# Nanobody design against a DUF3168 domain-containing protein

Target, from the Brucella/Ochrobactrum group: MASLSNSLQVAVYNRLLAFTPLTDIVGSGVYDMSTLEAAYPYVTLGDEYNFQDDVTCKKSYRVYFQVDGWSDHRGYKEVKEIAQAVNDALHEYPLDVAGYRLISLSRIKTEYIRQPDGILSHSVSDFLAYIEAL

Starting nanobody, numbered sequentially like the target: QVQLVESGGGLVQAGGSLRLSCAASGSVSRILDAGWYRQAPGKQREVVATSTAGGITDYADSVKGRFTISRDNDKNTVDLQMNNLKPEDTADYYCRADILGYSRSVGEYWGQGTQVTVSS

The predicted pose of the binder on its target:
């Protein structure tokens, strides 16, 4: 039985790489946090926080996870386009999370972080998934 | 670094009202999912009301129509308005919240509880 974290990460990864509006911008550039060499623009799968609901009789989970966009394009048009594509790919999308049932998936917020020189841009999108074990 | 503090508990006669407040302090960027729970002596803790990050509320059947959960993002509070209180509502009430910190980490926190006693 695959872990919830691993199954969810695989589902998100596969969805992002299947979403043409995103891959038109970043190509195959979807990575986990451990990659050391990435050409801009790209997306990384960031931190994840998993809480089991210990008050219900169901094996259910609240999973918060982060998807980051990175761009070295002047201005922040490209990183905003990346974030929009990520949000369109994931918000309310019925991910196939192996071994689990996805109840809902929604975007909580997106923030844009700009380096002082205006060259490197960074988007951070936070998502919440409600998930039940099968 | 994050602390949840409940207030507003006390002794009240049946049919009365109380408003419980849960204040989040410390490194709080945003309150995400939150809820109120209660535990009567000798019983398991049970959910009373929940409020999702998206604003959806849900209630235990025993309190529907009498209790209302609300949040104030400016004050970082999650409140529970309790009307038409009954002796069976007597319990320790606990606030729980998932908190997004300024470091962008998410943690689950519980308050220390506030006692509600409803006399007949």
């Amino acid at each position: 039985m695959a872990s919830l974290s691993n199954s969810l990460q695989v589902a998100v990864y596969n969805r992002l790489l299947a979403f043409t509006p995103l891959t038109d911008i970043v190509g195959s550039g979807v990575y986990d946090m451990s990659t050391l060499e990435a050409a801009y623009p790209y997306v990384t799968l960031g931190d994840e926080y998993n809480f089991q609901d210990d008050v219900t009789c169901k094996k259910s989970y609240r999973v918060y996870f982060q998807v980051d966009g990175w761009s070295d394009h002047r201005g922040y048009k490209e990183v905003k386009e990346i974030a929009q594509a990520v949000n369109d790919a994931l918000h309310e999308y019925p991910l196939d999370v192996a071994g689990y049932r996805l109840i809902s998936l929604s975007r909580i917020k997106t923030e844009y972080i700009r380096q002082p020189d205006g060259i490197l841009s960074h988007s951070v999108s936070d998502f919440l998934a409600y998930i039940e074990a099968l | 670094q994050v602390q949840l503090v409940e207030s507003g508990g006390g002794l009240v006669q049946a049919g009365g009202s109380l408003r419980l407040s849960c204040a989040a302090s410390g490194s709080v960027s945003r309150i995400l999912d939150a809820g109120w729970y209660r535990q009567a002596p000798g019983k398991q803790r049970e959910v009373v009301a929940t409020s999702t990050a998206g604003g959806i509320t849900d209630y235990a059947d025993s309190v529907k129509g009498r209790f209302t959960i609300s949040r104030d993002n400016d004050k970082n509070t999650v409140d529970l308005q309790m009307n038409n209180l009954k002796p069976e509502d007597t319990a320790d009430y606990y606030c729980r919240a998932d908190i997004l910190g300024y470091s962008r980490s998410v943690g689950e926190y519980w308050g220390q509880g506030t006692q509600v006693t409803v006399s007949s």

None of these nanobodies has been made or assayed; all structures and binding effects are predictions.

## R30S and G107L

With R30S in CDR1 and G107L in CDR3, predicted affinity decreases. Serine gives up the arginine's hydrogen bond to the backbone of target I108, while leucine, like glycine, only grazes target F51. Neither substitution is isolated, so the starting design remains the baseline without a clear cause for the drop.

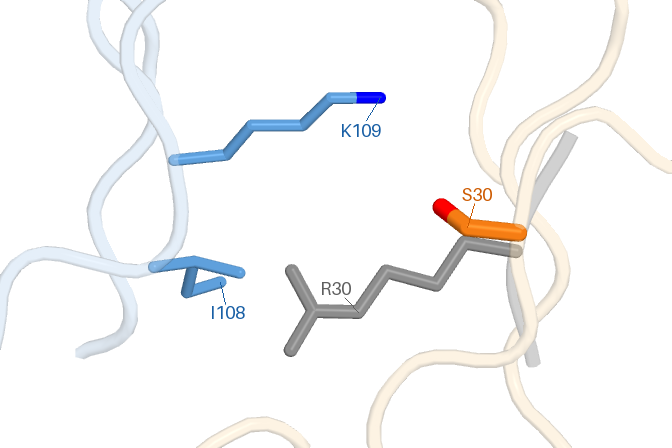
R30S near target I108 and K109, with the old side chain gray, the new one orange and target residues blue. In every panel, a dashed line is a polar contact in that particular model; the text goes by what most predictions agree on, which may be fewer bonds.

## S29Q, D98E and R104Y

The mutant combining S29Q in CDR1 with D98E and R104Y in CDR3 ranks far worse, and cannot be placed reliably. In the baseline, S29 is peripheral, D98 pairs with target R62 and hydrogen-bonds to Y64, and R104 forms salt bridges with target E111 and D126. Glutamate may overreach, and tyrosine lacks the charge to pair with acids.

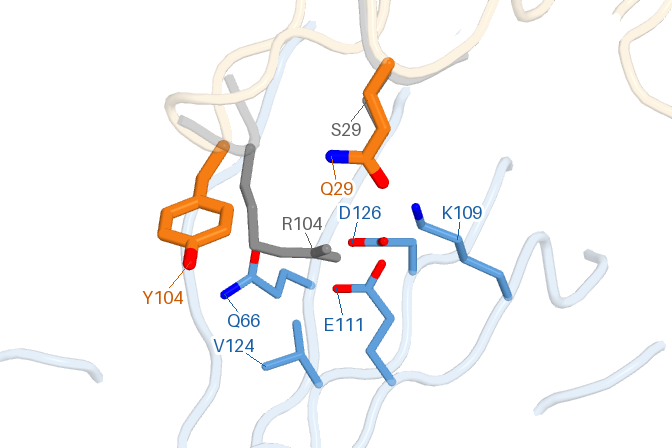
R104Y and S29Q overlaid on the earlier pose, near target K109, E111 and D126.

## V106I and G107K

V106I and G107K, both in CDR3, leave predicted affinity about unchanged. Isoleucine rests against the same aromatic patch as valine, target Y49, F51 and Y64, and lysine merely brushes F51. The patch seems to accept either branched hydrophobic residue. The baseline stays.

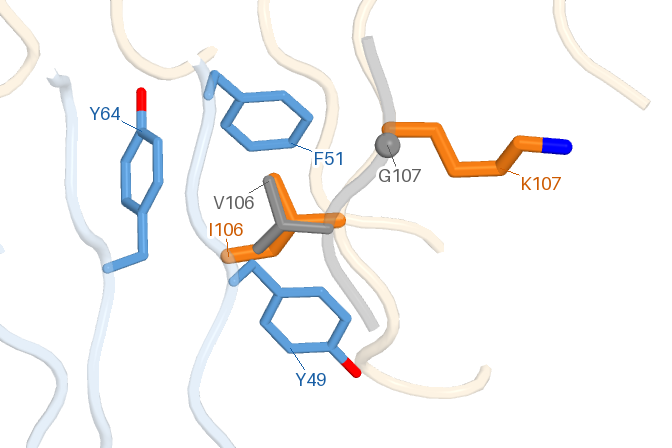
V106I and G107K beside target Y49, F51 and Y64.

## D33V and G107L

Pairing D33V in CDR1 with G107L is predicted to weaken binding greatly, and leaves the pose uncertain. The baseline's D33 lies against target R62, hydrogen-bonds to Y130 and uses its backbone to bond with Y64. Valine offers neither charge nor a side-chain acceptor, a plausible cost in this polar spot.

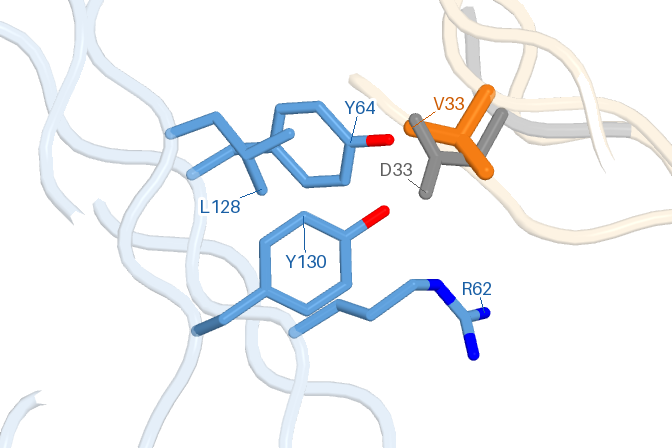
D33V with target R62, Y64 and Y130.

## D33S and S105G

For D33S with S105G in CDR3, the predicted effect is negative. Serine loses the aspartate's hydrogen bonds and hardly reaches target R62 and Y64, while glycine gives up most contact with target Y49. A new framework contact, R45 against target V55, evidently does not compensate.

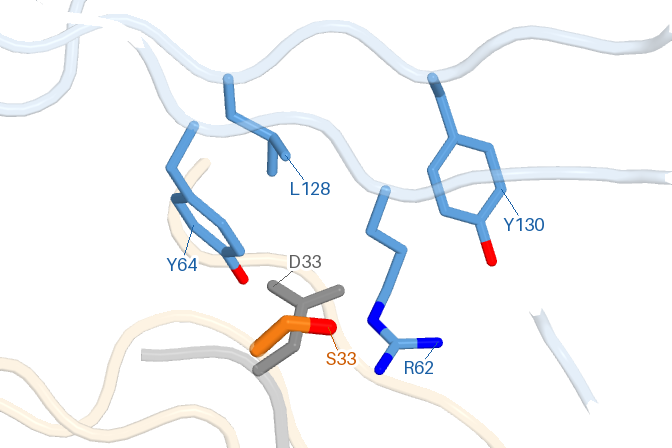
D33S with target R62, Y64 and Y130.

## R30Y, D33P and S105G

The R30Y, D33P and S105G mutant is far inferior by the score, with no dependable pose. Proline lacks both the carboxylate and a backbone NH, and its ring constrains the loop. That could disrupt the bonds to target Y64 and Y130, although the other substitutions may contribute.

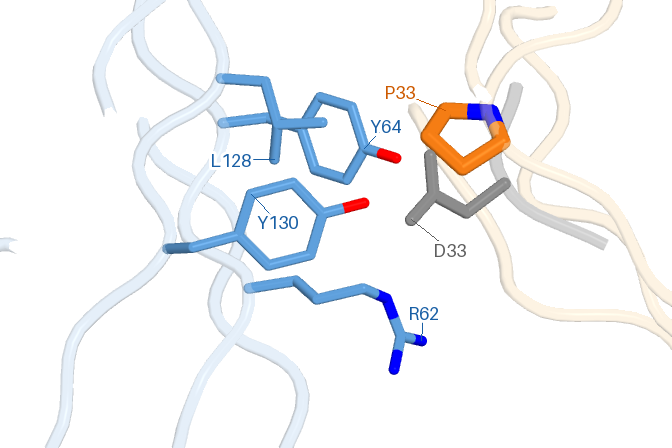
D33P with target R62, Y64 and Y130.

## R30Y, G54N and G107A

Combining R30Y, G54N in CDR2 and G107A ranks about level with the baseline, which is kept. Tyrosine trades the arginine's hydrogen bond for packing against target I108 and K109, and alanine stays marginal. Asparagine bonds to target S106, where glycine had no steady contact, and neighboring A53 meets target I108. Gains and losses may cancel.

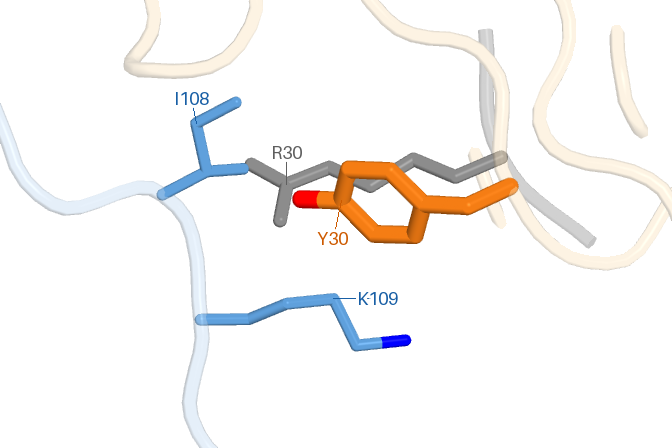
R30Y beside target I108 and K109.

## L32I, R104Q and E108W

Predicted affinity decreases sharply with L32I in CDR1 plus R104Q and E108W in CDR3. No trustworthy pose emerges. The baseline's L32 nestles against target Y64 and I108, and its E108 touches target F51 and pairs with R62. Neutral residues at 104 and 108 cannot form the old salt bridges, probably a larger disturbance than reshaping the leucine.

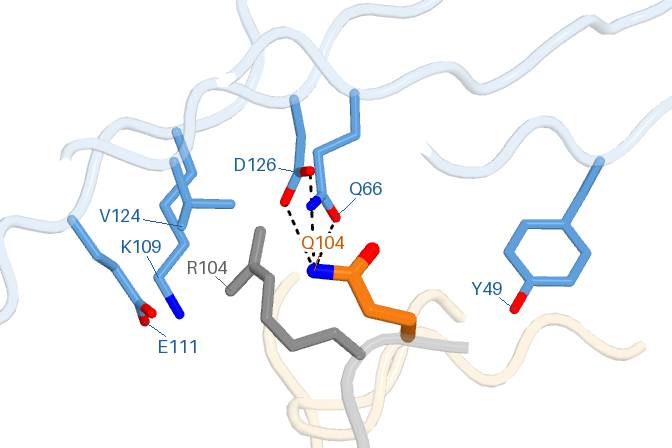
R104Q near target Q66, E111 and D126.

## L32Y, L100F and R104F

L32Y, together with L100F and R104F in CDR3, ranks far worse and leaves the binding mode unresolved. L100 only skims target K109 in the baseline, so it has little contact to lose. Likelier causes are crowding at position 32 and the missing positive charge opposite target E111 and D126.

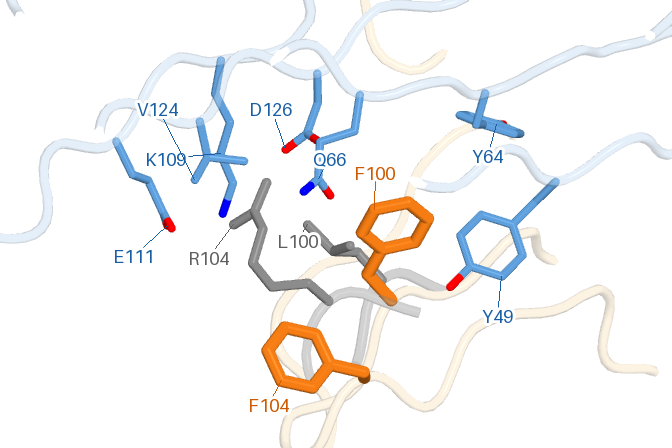
R104F and L100F overlaid on the earlier pose, near target K109, E111 and D126.

## R30S, G54R and S105A

With R30S, G54R and S105A, predicted affinity increases, and the mutant becomes the baseline. R54 reaches target S106, A53 settles against target I108, and R104 gains a hydrogen bond to target Q66. Alanine keeps the serine's contact with target Y49. The added CDR2 contact may explain the gain, and the hydrogen bond from R30 appears dispensable here.

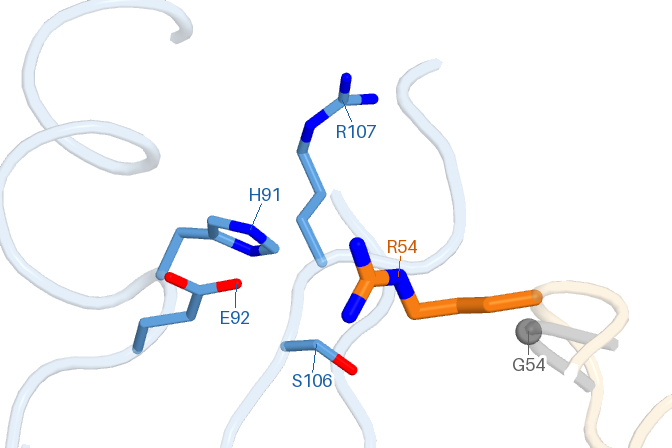
G54R near target H91, S106 and R107.

## L100R, S103D and G107A

The CDR3 substitutions L100R, S103D and G107A are predicted to strengthen binding, and all are carried forward. R100 turns a marginal position into a salt bridge with target D126, and R104 no longer sits close to the like charge of target K109. D103 has no steady contact and A107 hardly meets target F51, so better charge matching is the likeliest explanation.

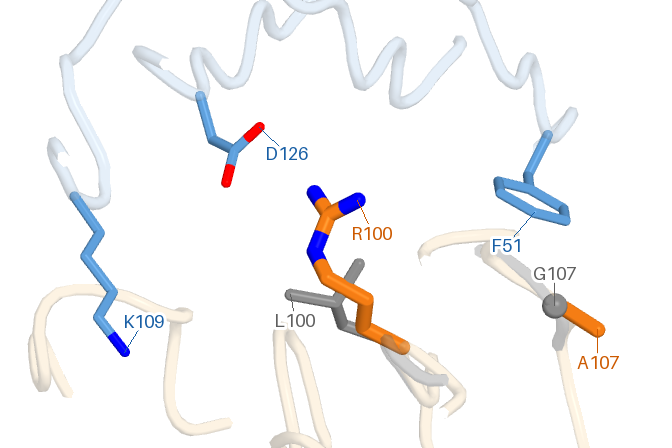
L100R and G107A with target F51, K109 and D126.

## D33S, R54N and V106A

The predicted effect of D33S, R54N and V106A is strongly negative. Serine bonds to target Y64 but loses R62 and Y130. Alanine keeps target Y49 yet falls short of F51 and Y64, and R104 loses its bridge to target D126. Asparagine retains the arginine's bond to the backbone of target R107 and adds one to S106, so the damage probably lies elsewhere.

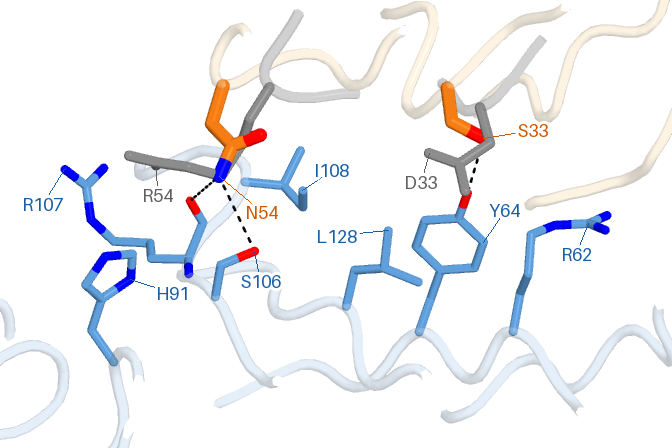
R54N and D33S with target R62, Y64, S106 and R107.

## D33G and R54Y

D33G with R54Y is far inferior by the score. Tyrosine spreads across target S106, I108 and L128, a broader contact than arginine makes. Glycine, however, abandons target R62 and Y130 and scarcely meets Y64, which probably outweighs any benefit in CDR2.

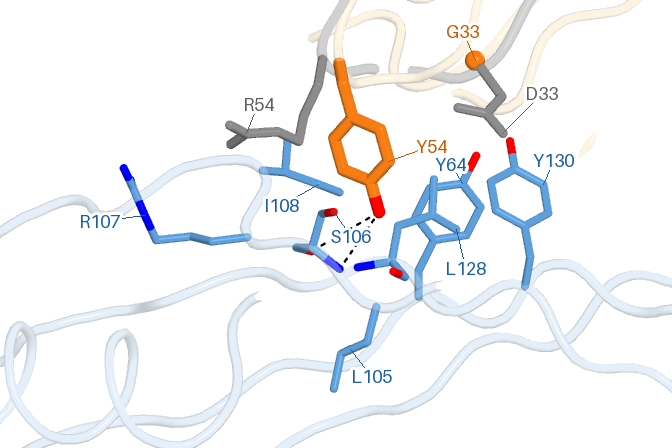
R54Y and D33G with target Y64, S106, I108 and L128.

## R100L, R104Y and A105G

Introducing R100L, R104Y and A105G lowers predicted affinity steeply, and the pose becomes unreliable. The mutant lacks the arginines that pair with target E111 and D126, as well as the methyl group against target Y49. Leaving the acidic patch without partners is the likely main cost.

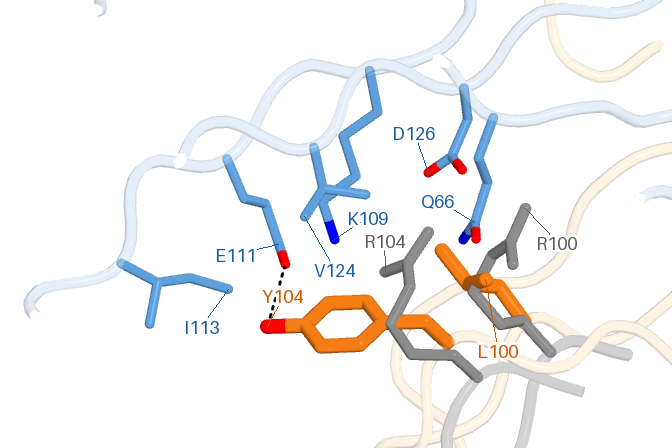
R104Y and R100L near target Q66, E111 and D126.

## L32V, R96I and V106S

L32V, R96I in CDR3 and V106S together rank far worse, without a credible pose. Isoleucine removes a positive charge that sits near target R62, which should in principle help. But valine shortens the side chain against target Y64 and I108, and serine is a poor match for the aromatic patch, so lost hydrophobic contact may dominate.

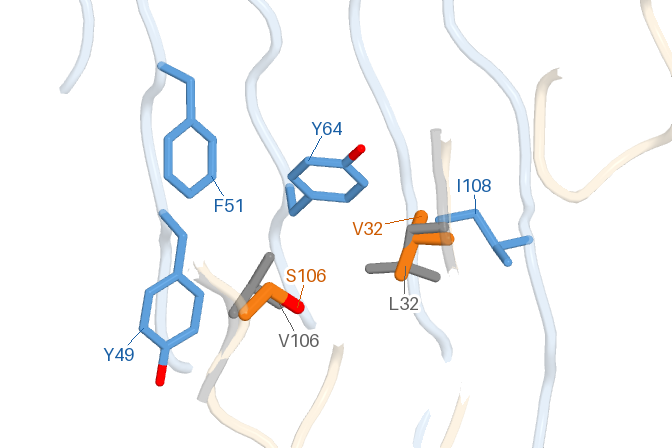
V106S and L32V overlaid on the earlier pose, with target Y49, F51, Y64 and I108.

## R54W and R96H

The R54W and R96H mutant is superior by the score and becomes the baseline. Tryptophan covers target S106, R107, I108 and L128 while keeping the hydrogen bond to the R107 backbone. Mostly uncharged histidine only brushes target R62, where arginine placed a like charge. Broader packing and reduced repulsion may both help.

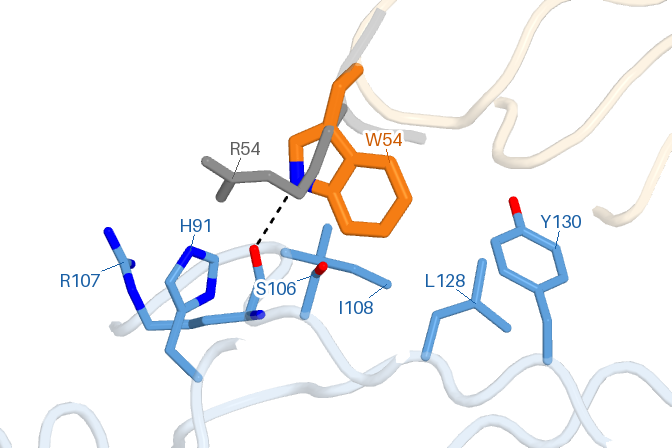
R54W with target S106, R107, I108 and L128.

## D33W and V106T

D33W and V106T are predicted to weaken binding substantially. Tryptophan leans on target R62 but loses the hydrogen bonds to Y64 and Y130, and the more polar threonine lets go of target Y64. W54 also loses its backbone bond and A105 its contact with target Y49, suggesting that the disturbance spreads.

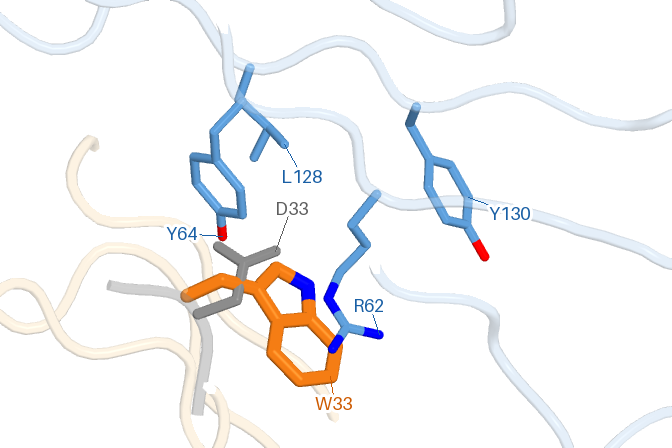
D33W with target R62, Y64 and Y130.

## L32S, D33N and R100K

With L32S, D33N and R100K, predicted affinity decreases markedly. The pose shifts, and neither CDR1 residue keeps a steady contact. Lysine does not reproduce the bridge to target D126, and R104 loses its salt bridges too. Even asparagine, so close in shape to aspartate, does not hold the site in this combination.

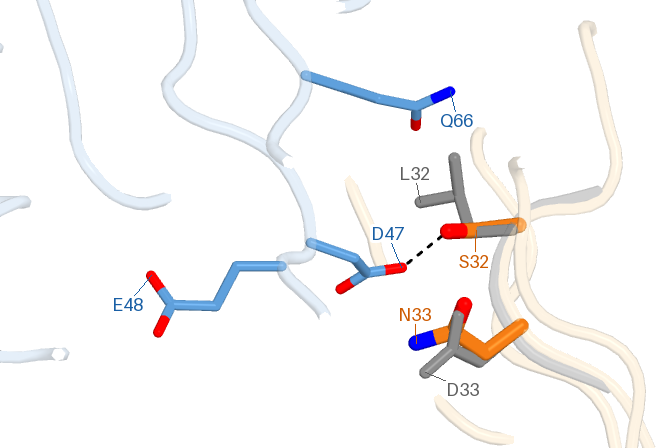
D33N and L32S, with the old binder overlaid on the new pose, near target D47, E48 and Q66.

## The resulting design

The best design carries R30S, G54W, R96H, L100R, S103D, S105A and G107A. It ranks far better than the start, and its predicted interface is confident.

Final sequence: QVQLVESGGGLVQAGGSLRLSCAASGSVSSILDAGWYRQAPGKQREVVATSTAWGITDYADSVKGRFTISRDNDKNTVDLQMNNLKPEDTADYYCHADIRGYDRAVAEYWGQGTQVTVSS

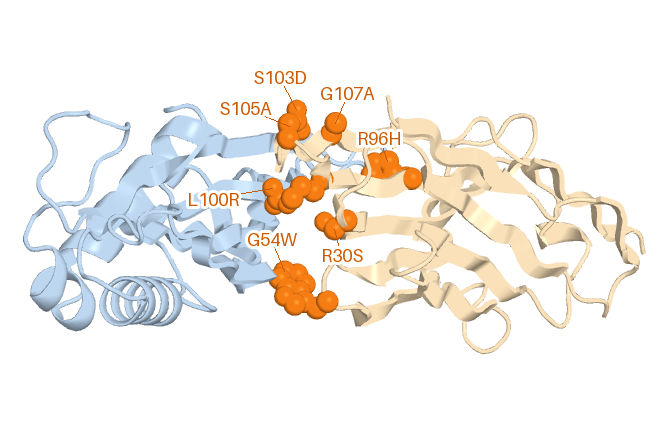
The final complex, with the target pale blue, the binder pale orange and side chains that differ from the start as orange spheres.

## What this target wants from a binder

The site is mostly a face of strands, and the predictions favor matching its patches of charge. Binder D33, D98 and E108 surround target R62, with D33 also bonding to Y64 and Y130. Binder R100 and R104 meet the acidic patch of target E111 and D126. Every mutant that replaces D33 or R104 ranks worse, though always alongside other substitutions.

The favored nonpolar contacts are leucine at binder position 32, valine or isoleucine at 106 against target Y49, F51 and Y64, and tryptophan at 54 across target S106 to I108 and L128. Alanine suffices at binder position 105, and framework Y37 and W110 cover the target's loop residue V55. Binder positions 30 and 107 appear more permissive.

The predictions argue against losing D33 or R104, shrinking the side chains at binder positions 32 and 106 or making them polar, and, more tentatively, placing positive charge beside target R62.